User: The target is a DUF86 domain-containing protein from Betaproteobacteria.

Target sequence: MSNAKRCMHERPPILYLQDILEAGEAIQCYVADIDFDTFRSERLRQSAVIREFEIIGEAAGKLPQSLTSQFPDIAWREIKDFRNLLIHAYFGVDLLIVWNTIHDELPALLNAVRALLGKNDSREGSQN

Starting nanobody, numbered sequentially: EVQLVESGGGLVQAGGSLRLSCVASGITIEDDTLAWYRQPPGNERDWVATINPSGTNYADSVKGRFTVSRDNAKNTLYLQMNSLEPEDTATYYCWDLYEGIWGQGTLVTVSS

Predicted structure:
Amino acid sequence: MSNAKRCMHERPPILYLQDILEAGEAIQCYVADIDFDTFRSERLRQSAVIREFEIIGEAAGKLPQSLTSQFPDIAWREIKDFRNLLIHAYFGVDLLIVWNTIHDELPALLNAVRALLGKNDSREGSQN
Amino acid sequence: EVQLVESGGGLVQAGGSLRLSCVASGITIEDDTLAWYRQPPGNERDWVATINPSGTNYADSVKGRFTVSRDNAKNTLYLQMNSLEPEDTATYYCWDLYEGIWGQGTLVTVSS
């Protein structure tokens, strides 16, 4: 392994985790208290959500296996590939796929990221 | 300079116990996420356990036998390893999230 490989440009993994959390929370904010019909009709909101997913996918793709192996139930490859899907399908983006991802996949990802960052509320946890 | 230094490795009989330490300098571990990894001979480095202010998490292969803990006053991470088996033989590394730094490792050999 070459230690000369761009040490000055390498970001610590914590910064990618923070990027994912900020982008994911922004998505949740953008769609708070609306339904799919509203989301489908608002191009500006759609574009904002899609951009945040691109940030998430890029950052998740840069996470080292030392982090991702701690949460094997998270579909890390699919998260990275979803960014690529959004790029390729720009002219035909299926907004229902985007909407379902927000509600079916995003919360688990953010919970894993919060656990890695130590930002979960642990006061309700049972003693082990 | 930021450093993580593991110690406490050695030779132990199967069924025995060992406590590893990882002393951090140049960082404060209190709010960090810290983890133990192990690399069996000729194999990839595997995650063992993680600790941060939110709690602890363990790989399935060590649950119930290993306990991660820390002493913030000593800036030290611990791994208590009980009921050791030959499959636990590995070089054990500590790792921190905030700097992304590895220690140099400490060798644990479990003989049958």

Model: All structures and outcomes here are model predictions, and none has been checked by experiment.

User: The first candidate makes the binder edits N52L and Y98M. In CDR2, N52 hydrogen-bonds to the backbone of target A115 and rests against G118, while Y98 in CDR3 contacts target I14. What happens?

Model: Predicted affinity decreases, and no reliable binding pose emerges. Leucine cannot make the side-chain hydrogen bond of N52, which may explain the loss, though Y98M could contribute. The starting design remains the baseline.

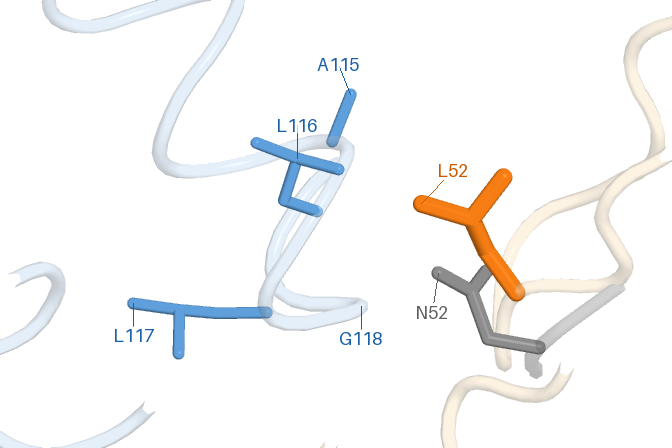
N52L overlaid on the baseline pose near target A115 and G118, with the old side chain gray, the new one orange and target residues blue. Dashes in these pictures mark polar contacts in a single prediction; only those that persist from model to model count as bonds in the text.

User: What about T33N with S54A? T33 in CDR1 hydrogen-bonds to the backbone of target L116. S54 in CDR2 bonds to the backbone at target G118 and N120, and packs against G118.

Model: The pair is computed to be unfavorable, with an uncertain pose. Asparagine places its polar atoms farther out than threonine does, and alanine has no hydroxyl, so either edit could disrupt the backbone bonding.

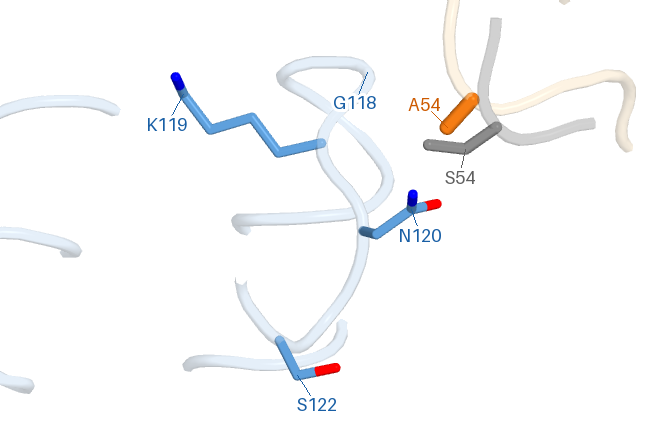
S54A beside target G118, K119 and N120.

User: Take E30K in CDR1 and E99Y in CDR3. Neither glutamate has a lasting contact with the target.

Model: This is a predicted gain, and the candidate becomes the baseline. K30 still makes no consistent contact, and Y99 only grazes target P12. So little contact does not explain the result. Removing negative charge may help, but neither edit can be credited separately.

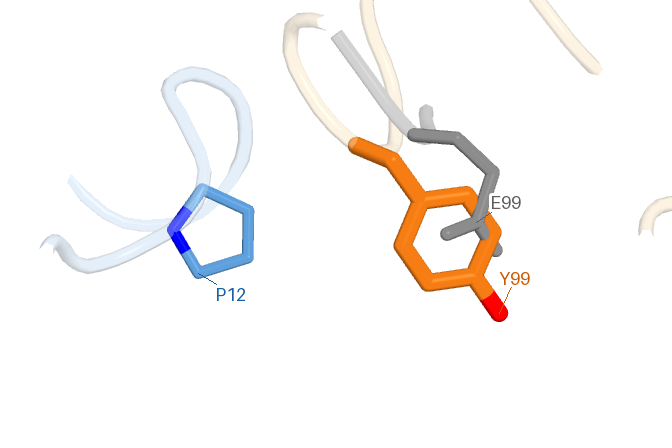
E99Y near target P12.

User: How does S54E do alone? In this baseline, S54 sits against target G118 and hydrogen-bonds to its backbone.

Model: Predicted affinity decreases sharply, and the binder has no dependable placement. Glutamate is longer and negatively charged, so it probably fits poorly this close to the loop's backbone carbonyls. The baseline is unchanged.

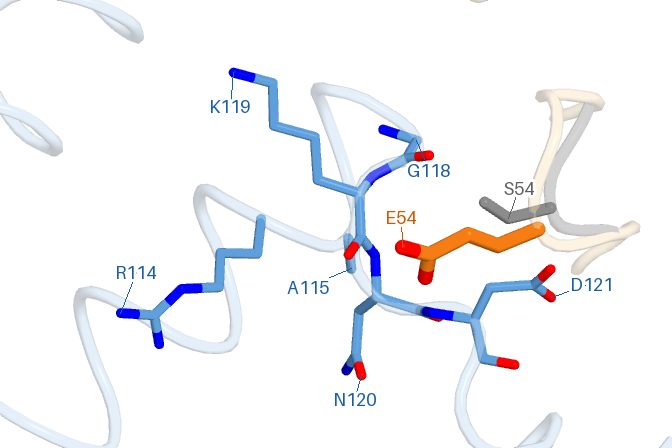
S54E overlaid on the baseline pose near target G118, K119 and N120.

User: Consider N52D and T56N, both in CDR2. N52 bonds to the target's A115 backbone and touches G118, while T56 has no stable contact.

Model: The result is a large predicted loss, with the pose unresolved. Aspartate keeps the shape of asparagine but cannot donate a side-chain hydrogen bond. That would matter if the partner is the A115 carbonyl, although T56N may share responsibility.

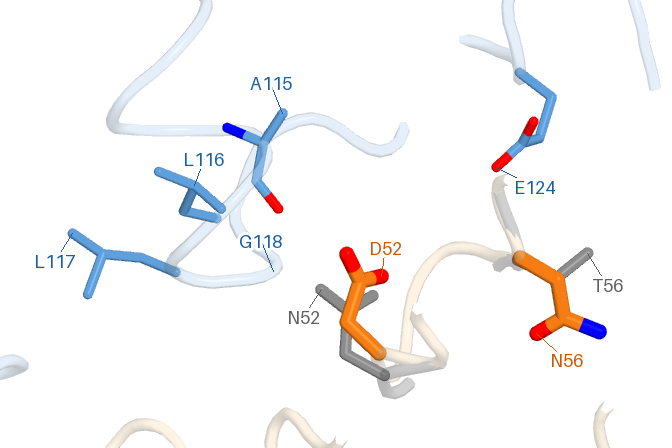
N52D and T56N overlaid on the baseline pose, with target A115, G118 and E124.

User: And T50N with N52S? T50 in CDR2 hydrogen-bonds to target Q70, and N52 has its contacts with A115 and G118.

Model: Together they are computed to be strongly unfavorable, and the docking is uncertain. Both new residues can form hydrogen bonds, but one is longer and the other shorter than the residue it replaces. Polarity without the matching reach may not be enough.

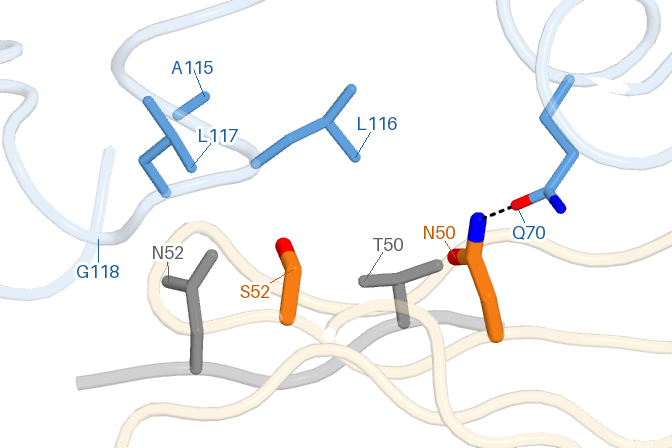
T50N and N52S near target Q70, A115 and G118.

User: Another candidate combines T50A and Y98V, changing the residue that bonds to target Q70 and the one that leans on target I14.

Model: Predicted affinity decreases steeply, and no convincing complex forms in the model. Alanine lacks the hydroxyl that served Q70, a plausible cause. Valine also changes the shape offered to I14, and the two effects cannot be separated.

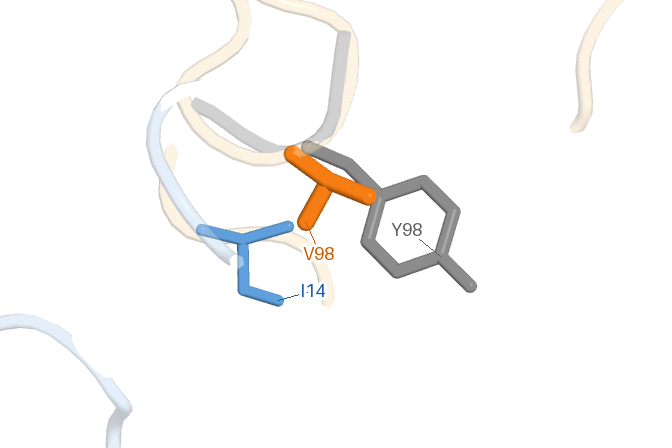
Y98V overlaid on the baseline pose beside target I14.

User: What comes of G55S and Y99I? G55 in CDR2 has no persistent target contact, and Y99 just brushes target P12.

Model: They bring a large predicted loss, without a trustworthy pose. The old contacts offer little explanation. Glycine may permit a CDR2 turn that serine strains, or the branched isoleucine may alter CDR3.

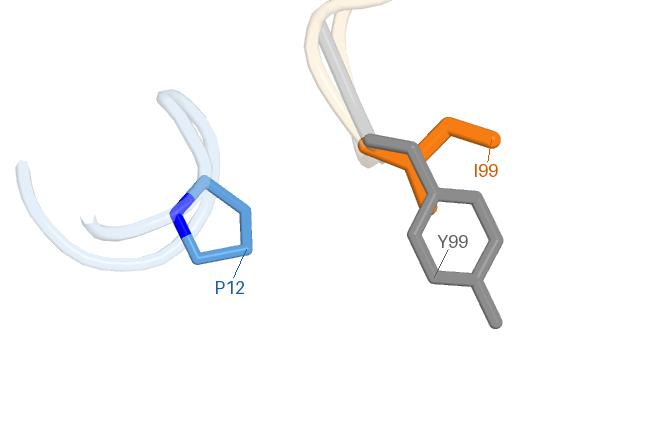
Y99I overlaid on the baseline pose near target P12.

User: Suppose the only edit is N57R. N57, in CDR2, does not regularly touch the target.

Model: Predicted affinity increases substantially, making this the new baseline. R57 hydrogen-bonds to target Q70 and packs against F71, while binder W95 picks up contact with target S66. Arginine probably spans a gap that asparagine cannot, offering hydrogen-bond donors to the glutamine and a broad surface to the aromatic ring.

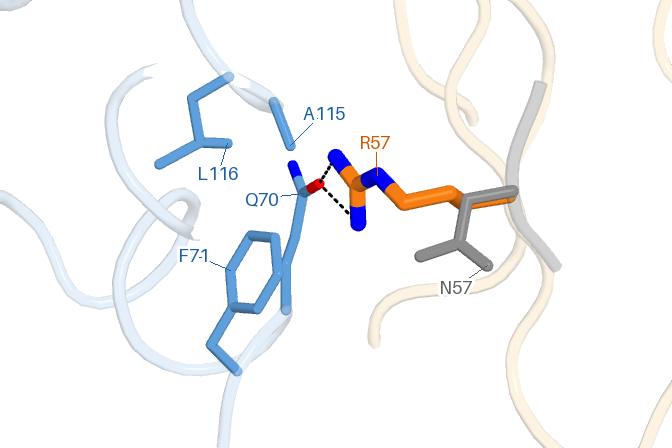
N57R with target Q70 and F71.

User: With R57 in place, how do N52Y and Y98L fare? N52 still engages target A115 and G118, and Y98 still meets I14.

Model: The combination is computed to be highly unfavorable, leaving the pose in doubt. A tyrosine ring may be too bulky where asparagine tucks against the end of the target helix. Every candidate so far that replaces N52 shows a predicted loss, though each carries a second edit.

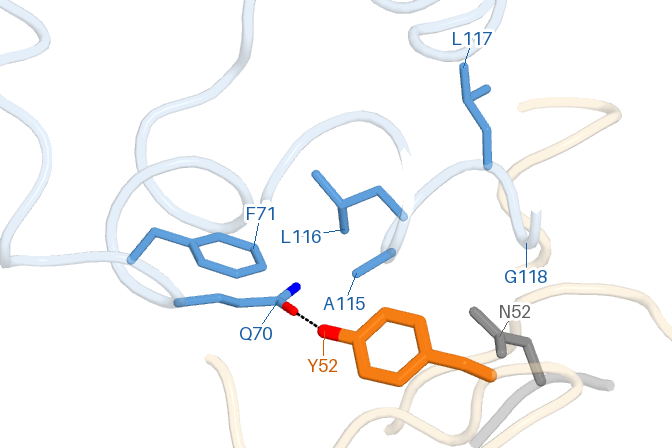
N52Y near target A115, L116 and G118.

User: What about S54A by itself? The serine lies against target G118 and bonds to its backbone.

Model: Predicted affinity is essentially unchanged, and the baseline keeps S54. A54 loses the hydrogen bond but still packs against G118. Given the S54E result, a small side chain seems to matter more than the hydroxyl. This also points to T33N as the likelier cause of the earlier paired loss, although the baseline has since changed.

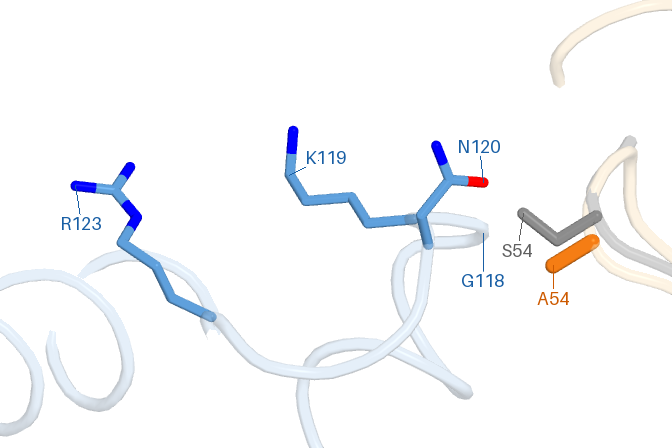
S54A beside target G118 and N120.

User: Now take R57N and L97D. R57 engages target Q70 and F71, and L97 in CDR3 nestles against target L17 and L67.

Model: There is a large predicted loss, and the binder's position cannot be established. R57N undoes a substantial predicted gain. Earlier designs hold a pose with N57, however, so L97D probably adds harm by putting a charge against nonpolar leucines.

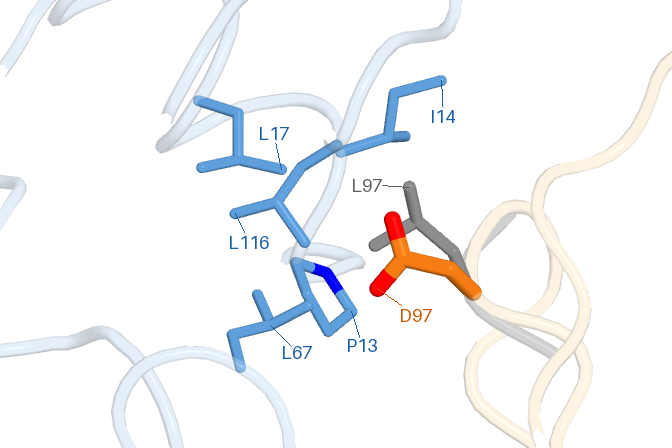
L97D overlaid on the baseline pose near target L17 and L67.

User: How about L97Y with G100I? L97 contacts those same leucines, while G100 in CDR3 only skims target P13.

Model: Predicted affinity decreases markedly, with no well-supported pose. Tyrosine may crowd the space that leucine fills, and isoleucine adds branched bulk where there was no side chain. Either could displace CDR3.

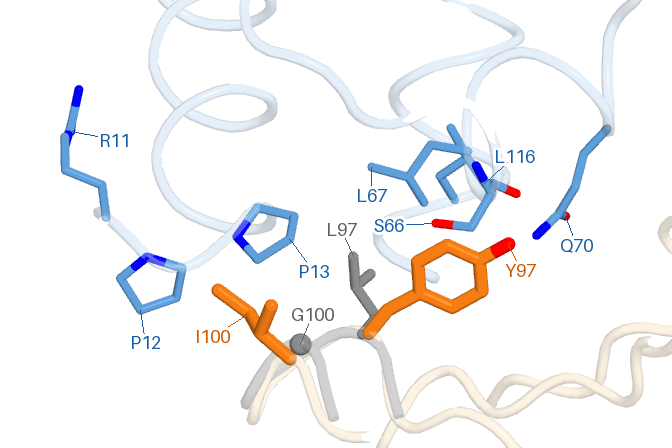
L97Y and G100I overlaid on the baseline pose, with target P13, L67 and L116.

User: What do W95Y and L97F do? W95 in CDR3 rests on target S66 and L67, and L97 on L17 and L67.

Model: These edits are computed to be very unfavorable, and the interface is left undefined. Both residues cover L67, so shrinking one ring while introducing another may spoil their joint fit. Being hydrophobic or aromatic does not seem sufficient here.

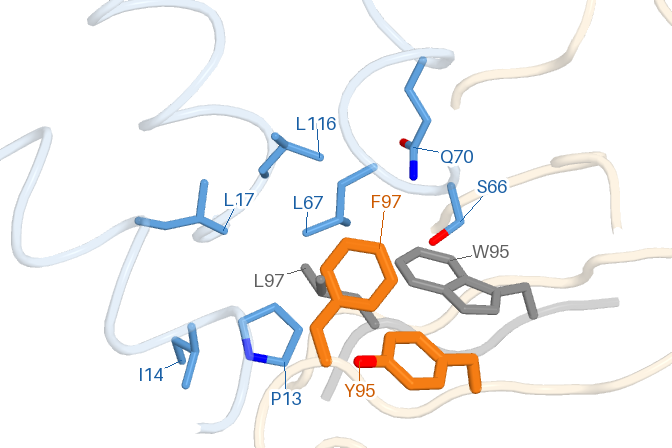
W95Y and L97F near target L17, S66 and L67.

User: Consider Y98N with G100D. Y98 packs against target I14, and G100 has only a glancing contact with P13.

Model: Predicted affinity increases, and both edits enter the baseline. N98 keeps the I14 contact, and D100 packs against P13. Elsewhere, binder S54 regains its bond to the target's N120 backbone, while W95 loses contact with S66. The loop may settle differently, but the contributing edit is not isolated. Position 98 apparently needs no ring, which casts more suspicion on the N52 and T50 edits previously paired with changes there.

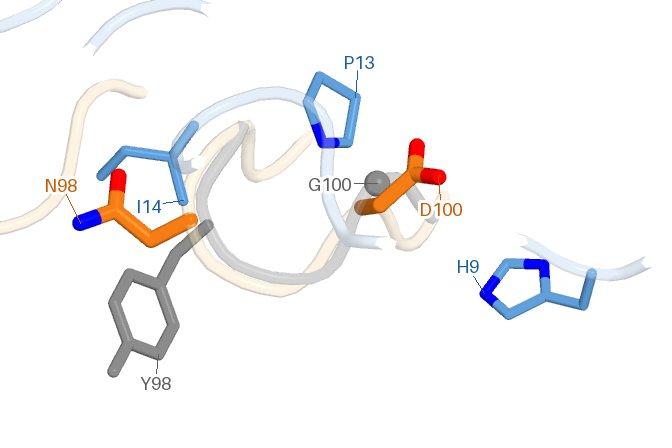
Y98N and G100D with target P13 and I14.

User: And S54I with L97W? S54 now bonds to and packs against target G118 and N120, and L97 touches P13, I14, L17 and L67.

Model: The outcome is a large predicted loss, with no credible pose, so the baseline stands. Both edits add bulk at closely packed sites. Crowding would agree with the other results at 54 and 97, though this pair cannot show which matters more.

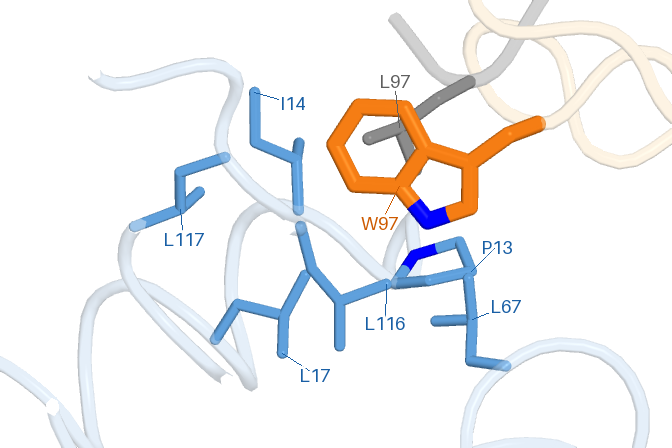
L97W among target P13, I14, L17 and L67.

User: Which design is best overall?

Model: It is the one carrying E30K, N57R, Y98N, E99Y and G100D. It has a confidently modelled interface and a large predicted gain over the start.

Its sequence is: EVQLVESGGGLVQAGGSLRLSCVASGITIKDDTLAWYRQPPGNERDWVATINPSGTRYADSVKGRFTVSRDNAKNTLYLQMNSLEPEDTATYYCWDLNYDIWGQGTLVTVSS

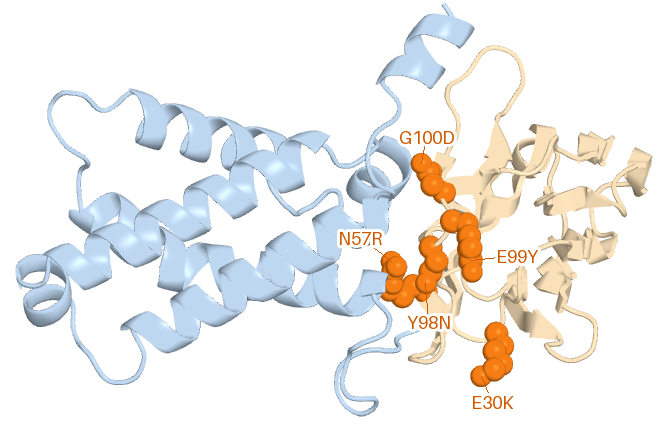
The final complex, with the target pale blue, the binder pale orange and side chains that differ from the start as orange spheres.

User: What does this target want from a binder?

Model: Around target Q70, the predictions favor hydrogen-bonding partners with suitable reach: binder Y37, T50 and especially R57, which also packs against F71 and is the clearest single-edit gain. The framework contributes too, with W47 on Q70, Y37 and W102 on S66, and K63 on N128, though these positions are never varied.

Along the target backbone from A115 to N120, the predictions favor compact polar residues, T33 and N52, and a small serine or alanine at 54.

On the nonpolar patch formed by target P13, I14, L17 and L67, they favor leucine at binder position 97, with W95 beside it on L67. The patch's edge accepts the polar pair N98 and D100.

The predictions argue against glutamate or bulk at 54, charge or aromatic rings at 97, and replacing T33, T50 or N52. Apart from S54E, those cautions rest on paired edits, so they are less certain for any one position.